# Reading a minibinder's interface with ribonuclease P protein

The starting design is an 86-residue helical minibinder that rests its fourth and fifth helices against the target, the protein component of ribonuclease P from Gordonia.

Target: MNAQQTSRRLVRGDFGRTIKSGARVGSRDLTIHFLRVGSAWPDAAGVRKDVALVGGPWFGLIVSKAVGNSVVRHTVARRLRAAFAYLCDSVDLGETYVVIRARPSAATASSLELGKQLVQALKKMESR

Starting binder: SRSWYDLVKEGGFDERGRRIFERLIELFAEGNAEEALRMLDELAETDEELFNFVMEVLRDSFEDNPEAQEIIDEAMRRFFRRLLNS

The two are predicted to dock like this:
């Protein structure tokens, strides 16, 4: 599954805003940030001119060297992209920026374990 | 490369697990998506550990088979939907 078919990748500036202003949900192997785009984007004075207006969601990954070497980091990133794609196929996230940060322990997490954590993180965010 | 049979033995699954896996291999080879998905859905609900293992092996065994990969993807989408609704 290609992330472009179900979501768009975040650019550098959107990472910062999502991490800083988004809802933060932690799990065993992940930290996930969710930031909904509102009518007054990016702030109360905004007119949404920095949003492509293509209906989200927008997705980014942070897999640092603390997770492992380049092979391990690639594997973790691939698993997370796949899990996010399945999530997008299963629920309408709408105009939401999502940033997933892998903790070092993600190096030994299965695709199923990461997927379950992503679903539970979304459910926790929605119950707030 | 290692056979899926060797992987099942290493996973510590008993004869029931082996029979389930053998049947799924047959269904995938025949392209019987409906029955394969029914079995995978049931497995996901009754034995999540075996479900995870079976899905990994099936993905590897049918790596270059687009029809098989679509069955696997659909089983995963159904799994995610069940999680979201629980």
């Amino acid at each position: 599954m290609n992330a472009q078919q179900t979501s768009r990748r975040l650019v550098r500036g959107d990472f910062g805003r999502t991490i800083k202003s988004g809802a933060r949900v932690g799990s065993r192997d992940l930290t996930i940030h969710f930031l909904r785009v509102g009518s007054a984007w990016p702030d109360a004075a905004g007119v949404r001119k920095d949003v492509a207006l293509v209906g989200g969601p927008w997705f980014g990954l942070i897999v640092s060297k603390a997770v492992g070497n380049s092979v391990v980091r690639h594997t973790v990133a691939r698993r997370l992209r796949a899990a996010f794609a399945y999530l997008c196929d299963s629920v309408d996230l709408g105009e939401t920026y999502v940033v997933i940060r892998a903790r070092p322990s993600a190096a030994t997490a299965s695709s199923l374990e990461l997927g379950k954590q992503l679903v539970q993180a979304l459910k926790k965010m929605e119950s707030r | 490369s290692r056979s899926w049979y060797d992987l099942v033995k290493e996973g510590g699954f008993d004869e029931r697990g082996r029979r389930i896996f053998e049947r799924l291999i047959e269904l995938f080879a025949e392209g019987n998506a409906e029955e394969a998905l029914r079995m995978l859905d049931e497995l996901a609900e009754t034995d999540e550990e075996l479900f995870n293992f079976v899905m990994e092996v099936l993905r590897d065994s049918f790596e270059d088979n687009p029809e098989a990969q679509e069955i696997i993807d659909e089983a995963m989408r159904r799994f995610f939907r069940r999680l979201l609704n629980s």

The binder's fifth helix lies across a mostly helical surface that includes the target's Y86, L87, D89, S90, V119 and K123, while its fourth helix reaches the target's Y86, L112 and K116. All structures and outcomes here are computed, and none has been checked by experiment. Each mutant is made from the best design so far and compared with it.

## D73H

Q: The binder's D73, in the fifth helix, packs against and hydrogen-bonds to the target's Y86. Would you expect D73H to destabilise the complex?

A: Yes, it is likely destabilised, and D73 stays. Histidine still touches Y86 and bonds to the target's D89, but the binder's R77 loses its salt bridge to D89, R59 its bond to target Y86, and F80 its contact with target A83. Histidine and R77 may be competing for one aspartate.

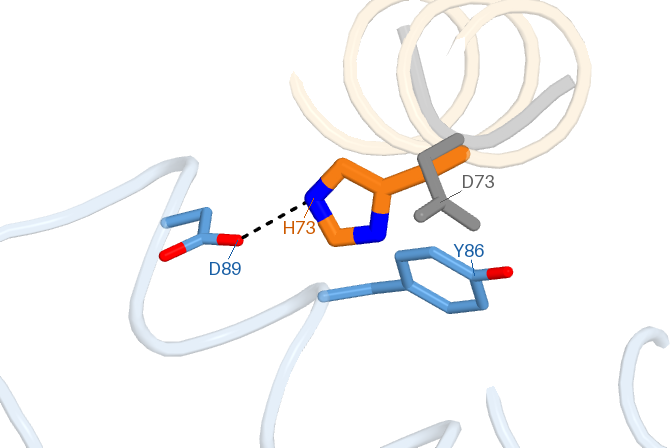
D73H beside the target's Y86 and D89, with the old side chain gray, the new one orange and target residues blue. In every panel, a dashed line is a polar contact in that particular model; some don't hold up in repeat predictions, and the text doesn't count them.

## F79Y

Q: The binder's F79, in the fifth helix, lies against the target's L112 and K116. After F79Y, how well does it bind?

A: Probably less well, so F79 stays. The mutant has no reliable modelled placement. The added hydroxyl may be awkward against leucine and the hydrocarbon stem of lysine.

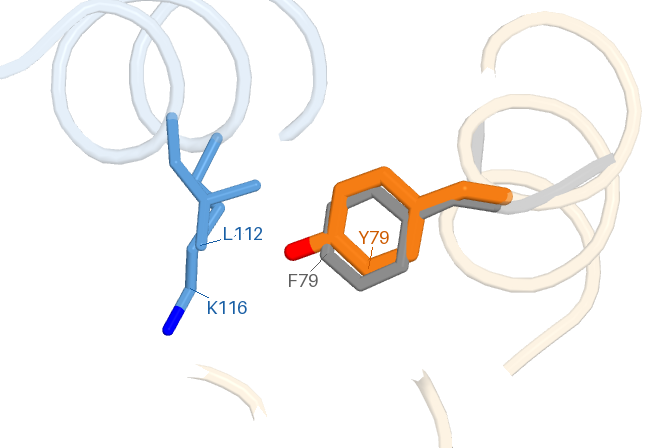
F79Y with the target's L112 and K116.

## D73E

Q: The binder's D73 touches and bonds to the target's Y86. Is the design improved by D73E?

A: It appears not; predicted binding worsens sharply, and the change is dropped. The mutant's position is uncertain. With charge unchanged, the extra length is the suspect, perhaps carrying the acid past Y86 and toward the target's negative D89.

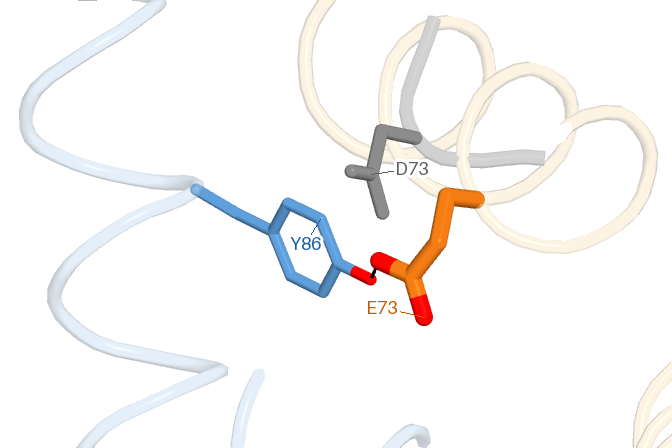
D73E with the target's Y86.

## D73N and R81K

Q: In the binder's fifth helix, D73 bonds to the target's Y86 and R81 rests on its S90. Would binding be better or worse after D73N and R81K?

A: Worse, by prediction, and neither is kept. No dependable arrangement emerges, and the effect of neutralising the aspartate cannot be separated from that of shortening the arginine.

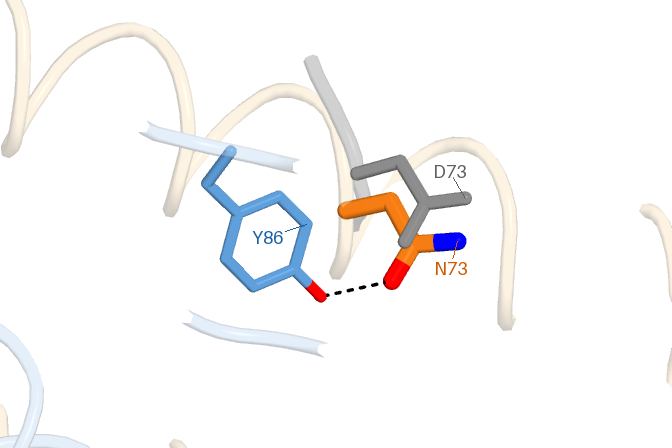
D73N with the target's Y86.

## E48R and R81K

Q: The binder's E48, in the fourth helix, forms a salt bridge with the target's K116, and R81 touches the target's S90. Would you expect E48R with R81K to destabilise the complex?

A: Yes, it is likely much less stable, and both are discarded. The binder cannot be placed with confidence. Putting a positive charge opposite K116 is a plausible cause, though E48R is not tested alone.

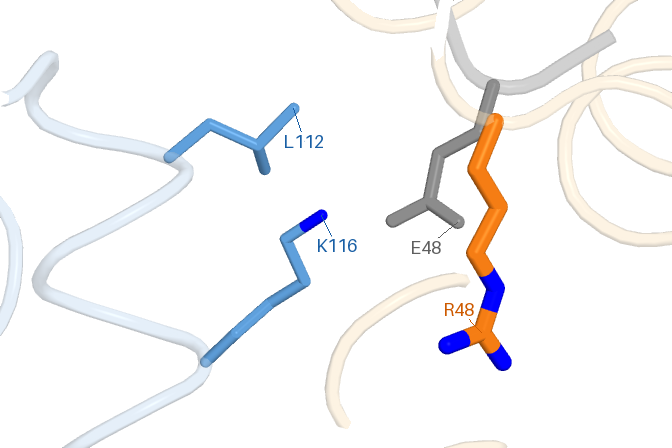
E48R with the target's L112 and K116.

## E56D and R77V

Q: The binder's E56, in the fourth helix, has no lasting target contact, while R77, in the fifth, packs against the target's D89 and forms a salt bridge with it. After E56D and R77V, how well does it bind?

A: Probably better, and this becomes the best design so far. D56 stays clear of the target. V77 packs against the target's D89 and S90, with a backbone hydrogen bond to S90, and the binder's R81 gains a bond to the backbone of D89. A compact valine may let the helix sit closer, although neither change is isolated.

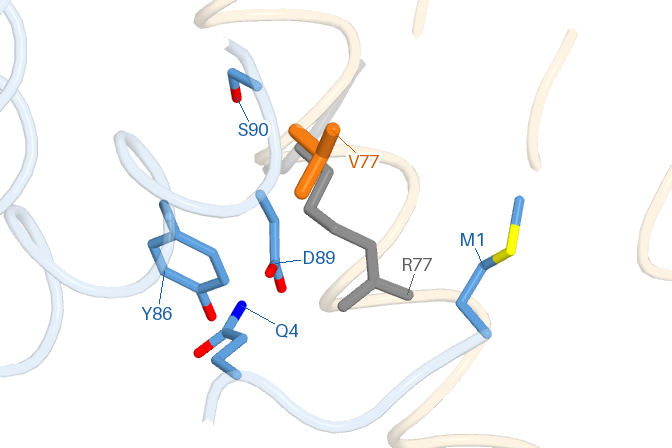
R77V with the target's M1, Q4, Y86, D89 and S90.

## E70V and F80M

Q: In the binder's fifth helix, E70 grazes the target's M1, and F80 nestles among its A83, Y86, L87, G115 and V119. Is the binder improved by E70V and F80M?

A: It appears not; predicted binding falls steeply, and neither is kept. V70 makes no steady contact. M80 misses the target's A83, and the binder's L84 leaves target L87, despite new contacts from binder residues 48, 52 and 77. Flexible methionine may fill this hollow less well than a flat ring, but E70V could contribute.

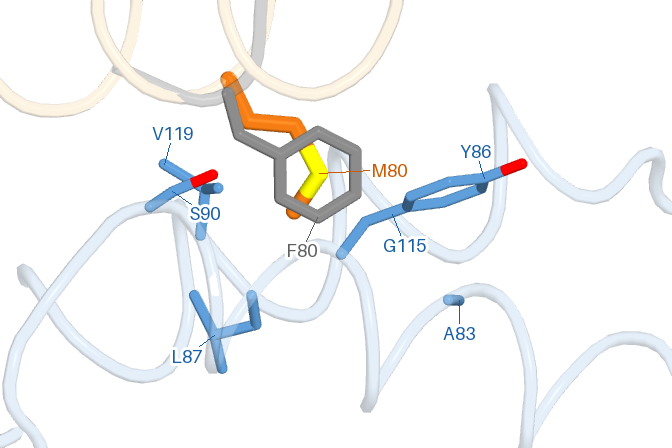
F80M with the target's A83, Y86, L87, S90, G115 and V119.

## F51D and R59V

Q: In the binder's fourth helix, F51 brushes the target's L112 and R59 hydrogen-bonds to its Y86. Would binding be better or worse after F51D and R59V?

A: Far worse, the prediction suggests, so both are dropped. There is no trustworthy pose. Valine cannot make arginine's bond, and aspartate puts charge where a hydrophobic ring was; either could be responsible.

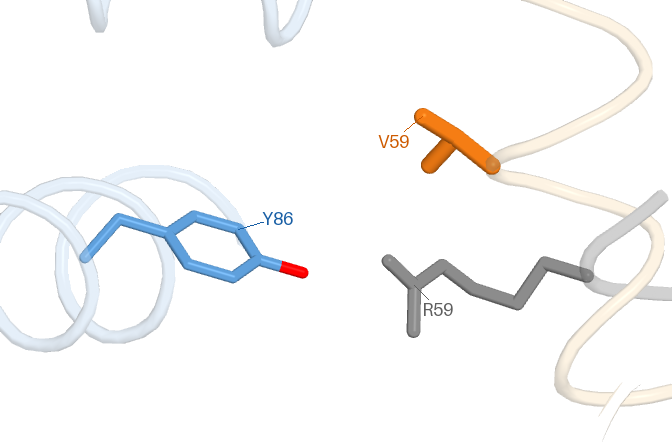
R59V laid onto the earlier design's pose, with the target's Y86.

## L84M

Q: The binder's L84, late in the fifth helix, packs against the target's L87, S90, V91 and V119. Would you expect L84M to destabilise the complex?

A: Yes, it is likely destabilised a great deal, and L84 stays. Methionine keeps only V119 of those partners and reaches the target's L122 and K123 instead. Branched leucine seems to fit the side near S90 better.

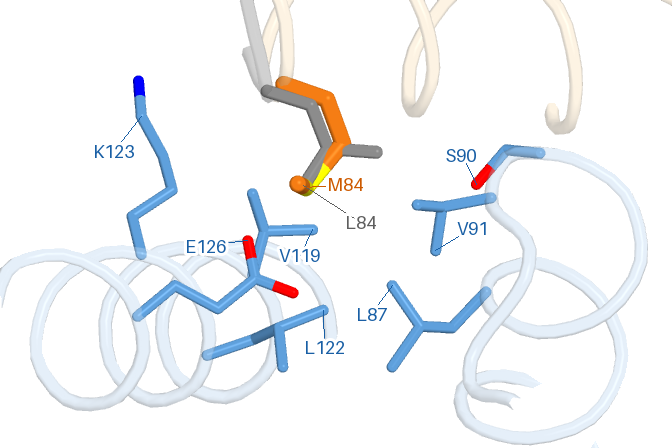
L84M with the target's L87, S90, V91, V119, L122, K123 and E126.

## N52D

Q: The binder's N52, in the fourth helix, rests on the target's L112. After N52D, how well does it bind?

A: Probably better, and the change is carried forward. Aspartate retains L112 and adds a hydrogen bond to the target's S110, in a loop beside that helix. A carboxylate is a good hydrogen-bond acceptor, which may explain the gain at almost unchanged size.

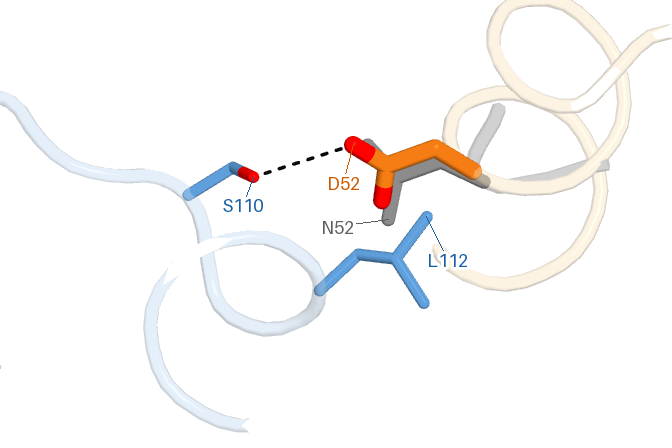
N52D with the target's S110 and L112.

## D73H

Q: The binder now carries D52, D56 and V77, and its D73 still touches and bonds to the target's Y86. Is it improved by D73H?

A: It appears so; predicted binding strengthens, and H73 joins the best design so far. Histidine packs against the target's A85 and Y86 and bonds to its D89, although the binder's L84 loses target L87. The same change hurt earlier. A likely difference is that, with R77 gone, histidine can engage D89 without costing a salt bridge.

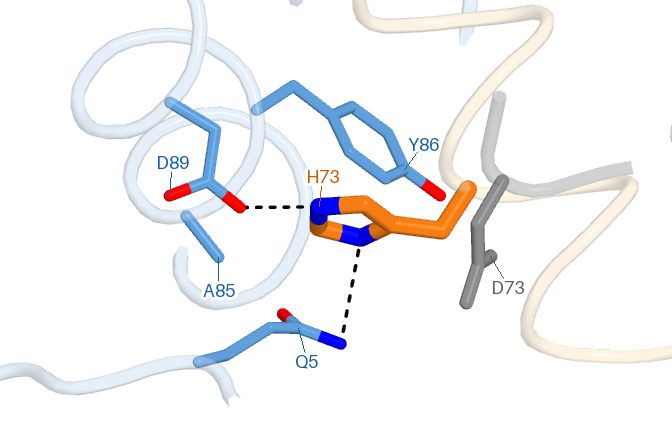
D73H with the target's Q5, A85, Y86 and D89.

## R81K

Q: The binder's R81 touches the target's S90 and bonds to the backbone of its D89. Would binding be better or worse after R81K?

A: Neither; it should be similar, and R81 stays. Lysine keeps S90 but loses the bond, which therefore seems dispensable. This points toward D73N and E48R as the trouble in the earlier pairs, though their background differed.

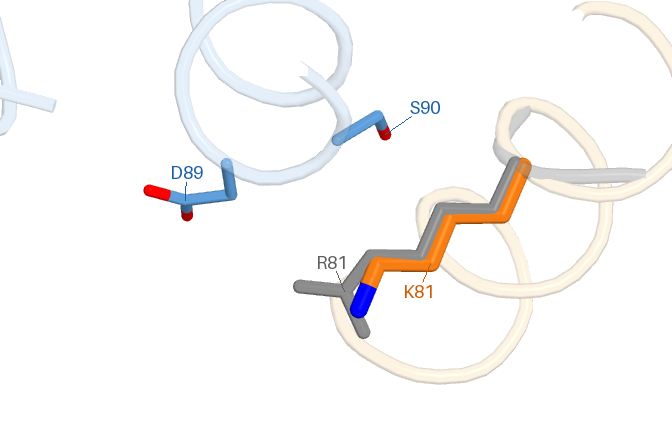
R81K with the target's D89 and S90.

## H73T

Q: The binder's H73 contacts the target's A85, Y86 and D89. Would you expect H73T to destabilise the complex?

A: Yes, it is likely destabilised, so histidine remains. Threonine touches only Y86, and is probably too short to reach A85 or bond to D89.

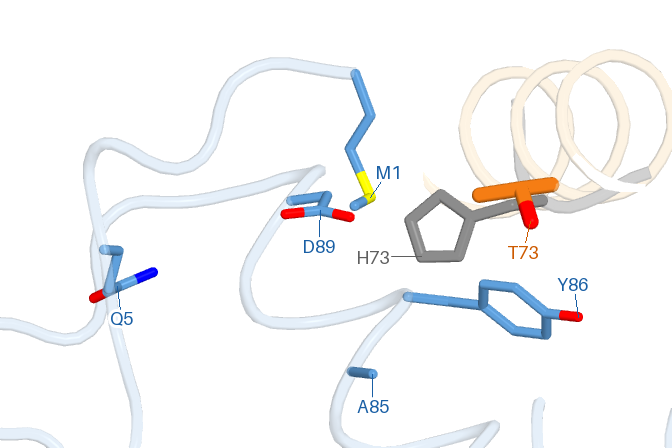
H73T with the target's M1, Q5, A85, Y86 and D89.

## R59A and L84M

Q: The binder's R59 now only skims the target's Y86 and S111, while L84 sits against its S90, V91 and V119. After R59A and L84M, how well does it bind?

A: Probably less well, and neither is kept. A59 has no steady contact, and M84 again trades the target's S90 and V91 for L122 and K123. That fits the earlier L84M result, though R59A may share the blame.

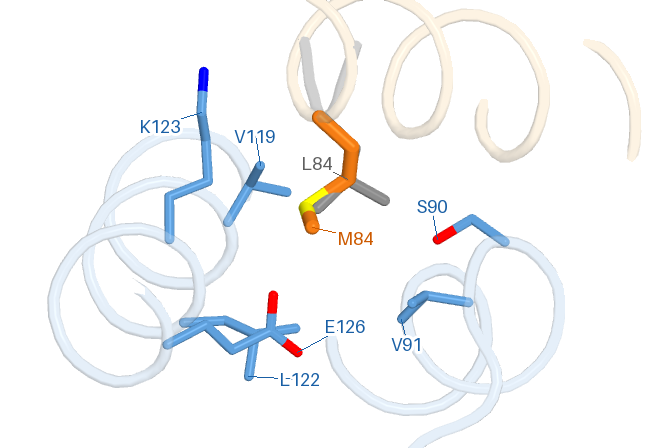
L84M with the target's S90, V91, V119, L122, K123 and E126.

## L84W

Q: The binder's L84 packs against the target's S90, V91 and V119. Is the design improved by L84W?

A: It appears not; predicted binding worsens, and leucine stays. Tryptophan spreads over the target's L87, V91, V119, L122, K123 and E126, with a backbone bond to K123. However, it leaves S90, and the binder's S86 loses a bond to K123. The bulky ring may displace the binder's tail, so broader contact need not mean better fit.

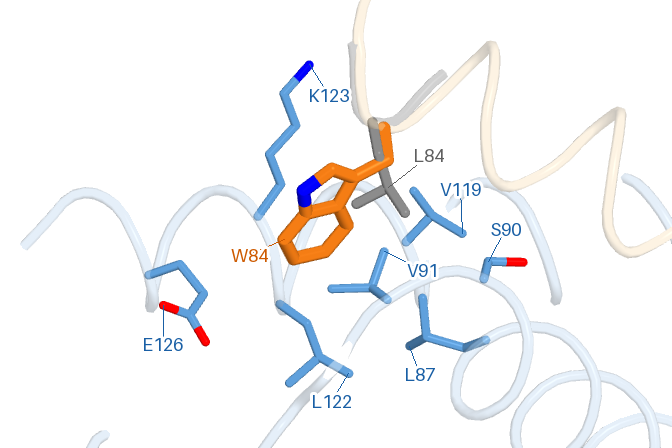
L84W with the target's L87, S90, V91, V119, L122, K123 and E126.

## D52E and L84H

Q: The binder's D52 bonds to the target's S110 and touches its L112, while L84 meets its S90, V91 and V119. Would binding be better or worse after D52E and L84H?

A: Much worse, by prediction, and both are discarded. E52 keeps the same partners. H84 leaves S90, reaches the target's L122 and K123 and bonds to its E126. The binder's R81 gains a bond to the backbone of S90, but F51, H73 and V77 each lose packing. Histidine repeats the shift seen with other replacements of L84, making it the likelier culprit, without proof.

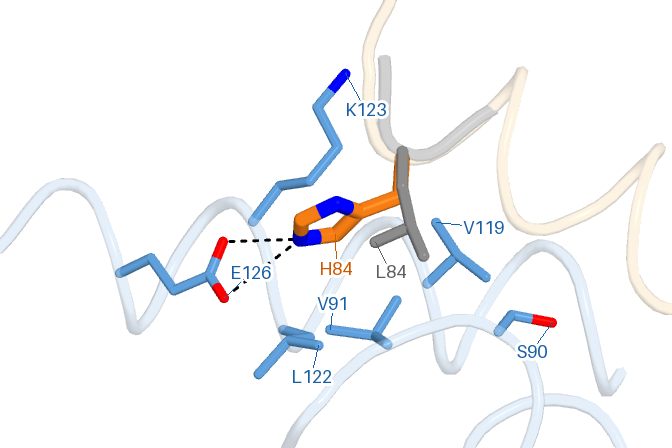
L84H with the target's S90, V91, V119, L122, K123 and E126.

## E70A

Q: The binder's E70, in the fifth helix, has no persistent target contact. Would you expect E70A to destabilise the complex?

A: No, stability likely stays the same, and E70 is retained. Alanine also stays off the target. This tolerance hints that F80M caused the earlier loss alongside E70V, although valine may behave differently.

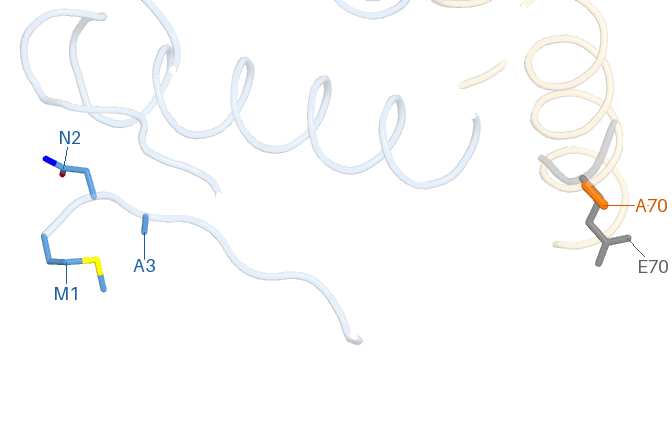
E70A with the target's M1, N2 and A3.

## M76L and F79D

Q: In the binder's fifth helix, M76 lies on the target's Y86, and F79 on its L112 and K116. After M76L and F79D, how well does it bind?

A: Probably far less well, so neither is kept. The binder finds no convincing placement. Replacing a ring with a small acid beside L112 looks costly, but the part M76L plays is unknown.

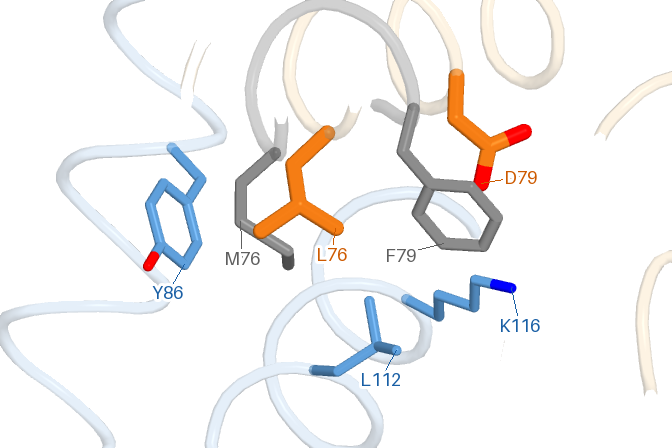
M76L and F79D with the target's Y86, L112 and K116.

## E48L and F79G

Q: The binder's E48 touches the target's L112 and pairs with its K116, and F79 packs against both. Is the binder improved by E48L and F79G?

A: It appears not; predicted binding drops greatly, and both are dropped. The pose is unreliable. Leucine cannot form the salt bridge, while glycine removes the ring and tends to weaken helices, so either may matter.

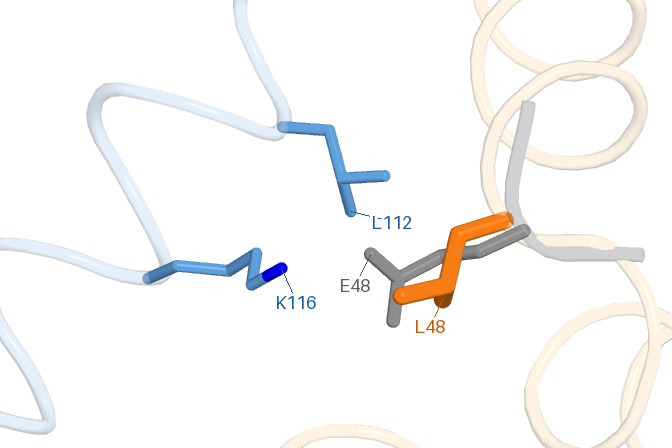
E48L laid onto the earlier design's pose, with the target's L112 and K116.

## The resulting design

The best design overall carries N52D, E56D, D73H and R77V. It is predicted to bind far better than the start, with a confidently modelled interface.

Final binder: SRSWYDLVKEGGFDERGRRIFERLIELFAEGNAEEALRMLDELAETDEELFDFVMDVLRDSFEDNPEAQEIIHEAMVRFFRRLLNS

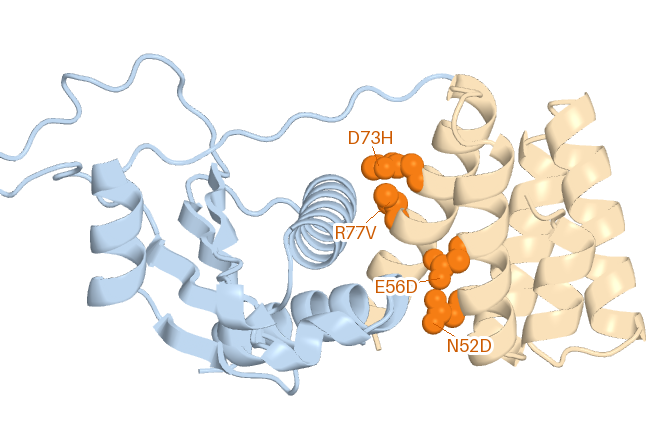
The whole final complex, with the target pale blue, the binder pale orange and side chains that differ from the start as orange spheres.

## What this target wants

The predictions favor a hydrophobic centre on the binder's fifth helix: phenylalanine at 79 against the target's L112 and K116, phenylalanine at 80 between its Y86 and V119, and leucine at 84 against its S90, V91 and V119. The evidence for F80 comes only from a paired change. The binder's F51, M76 and L83 add packing, and its S86 bonds to target K123, though none is tested alone.

Around that centre, they favor glutamate at binder position 48 opposite the target's K116, aspartate at 52 for its S110, and histidine at 73 for its A85, Y86 and D89, apparently provided that 77 is compact, like valine. Binder position 70 tolerates alanine, and 81 tolerates lysine.

They argue against longer or bulkier side chains at 84, even a hydroxyl added at 79, glutamate or threonine at 73, and probably loss of the negative charge at 48.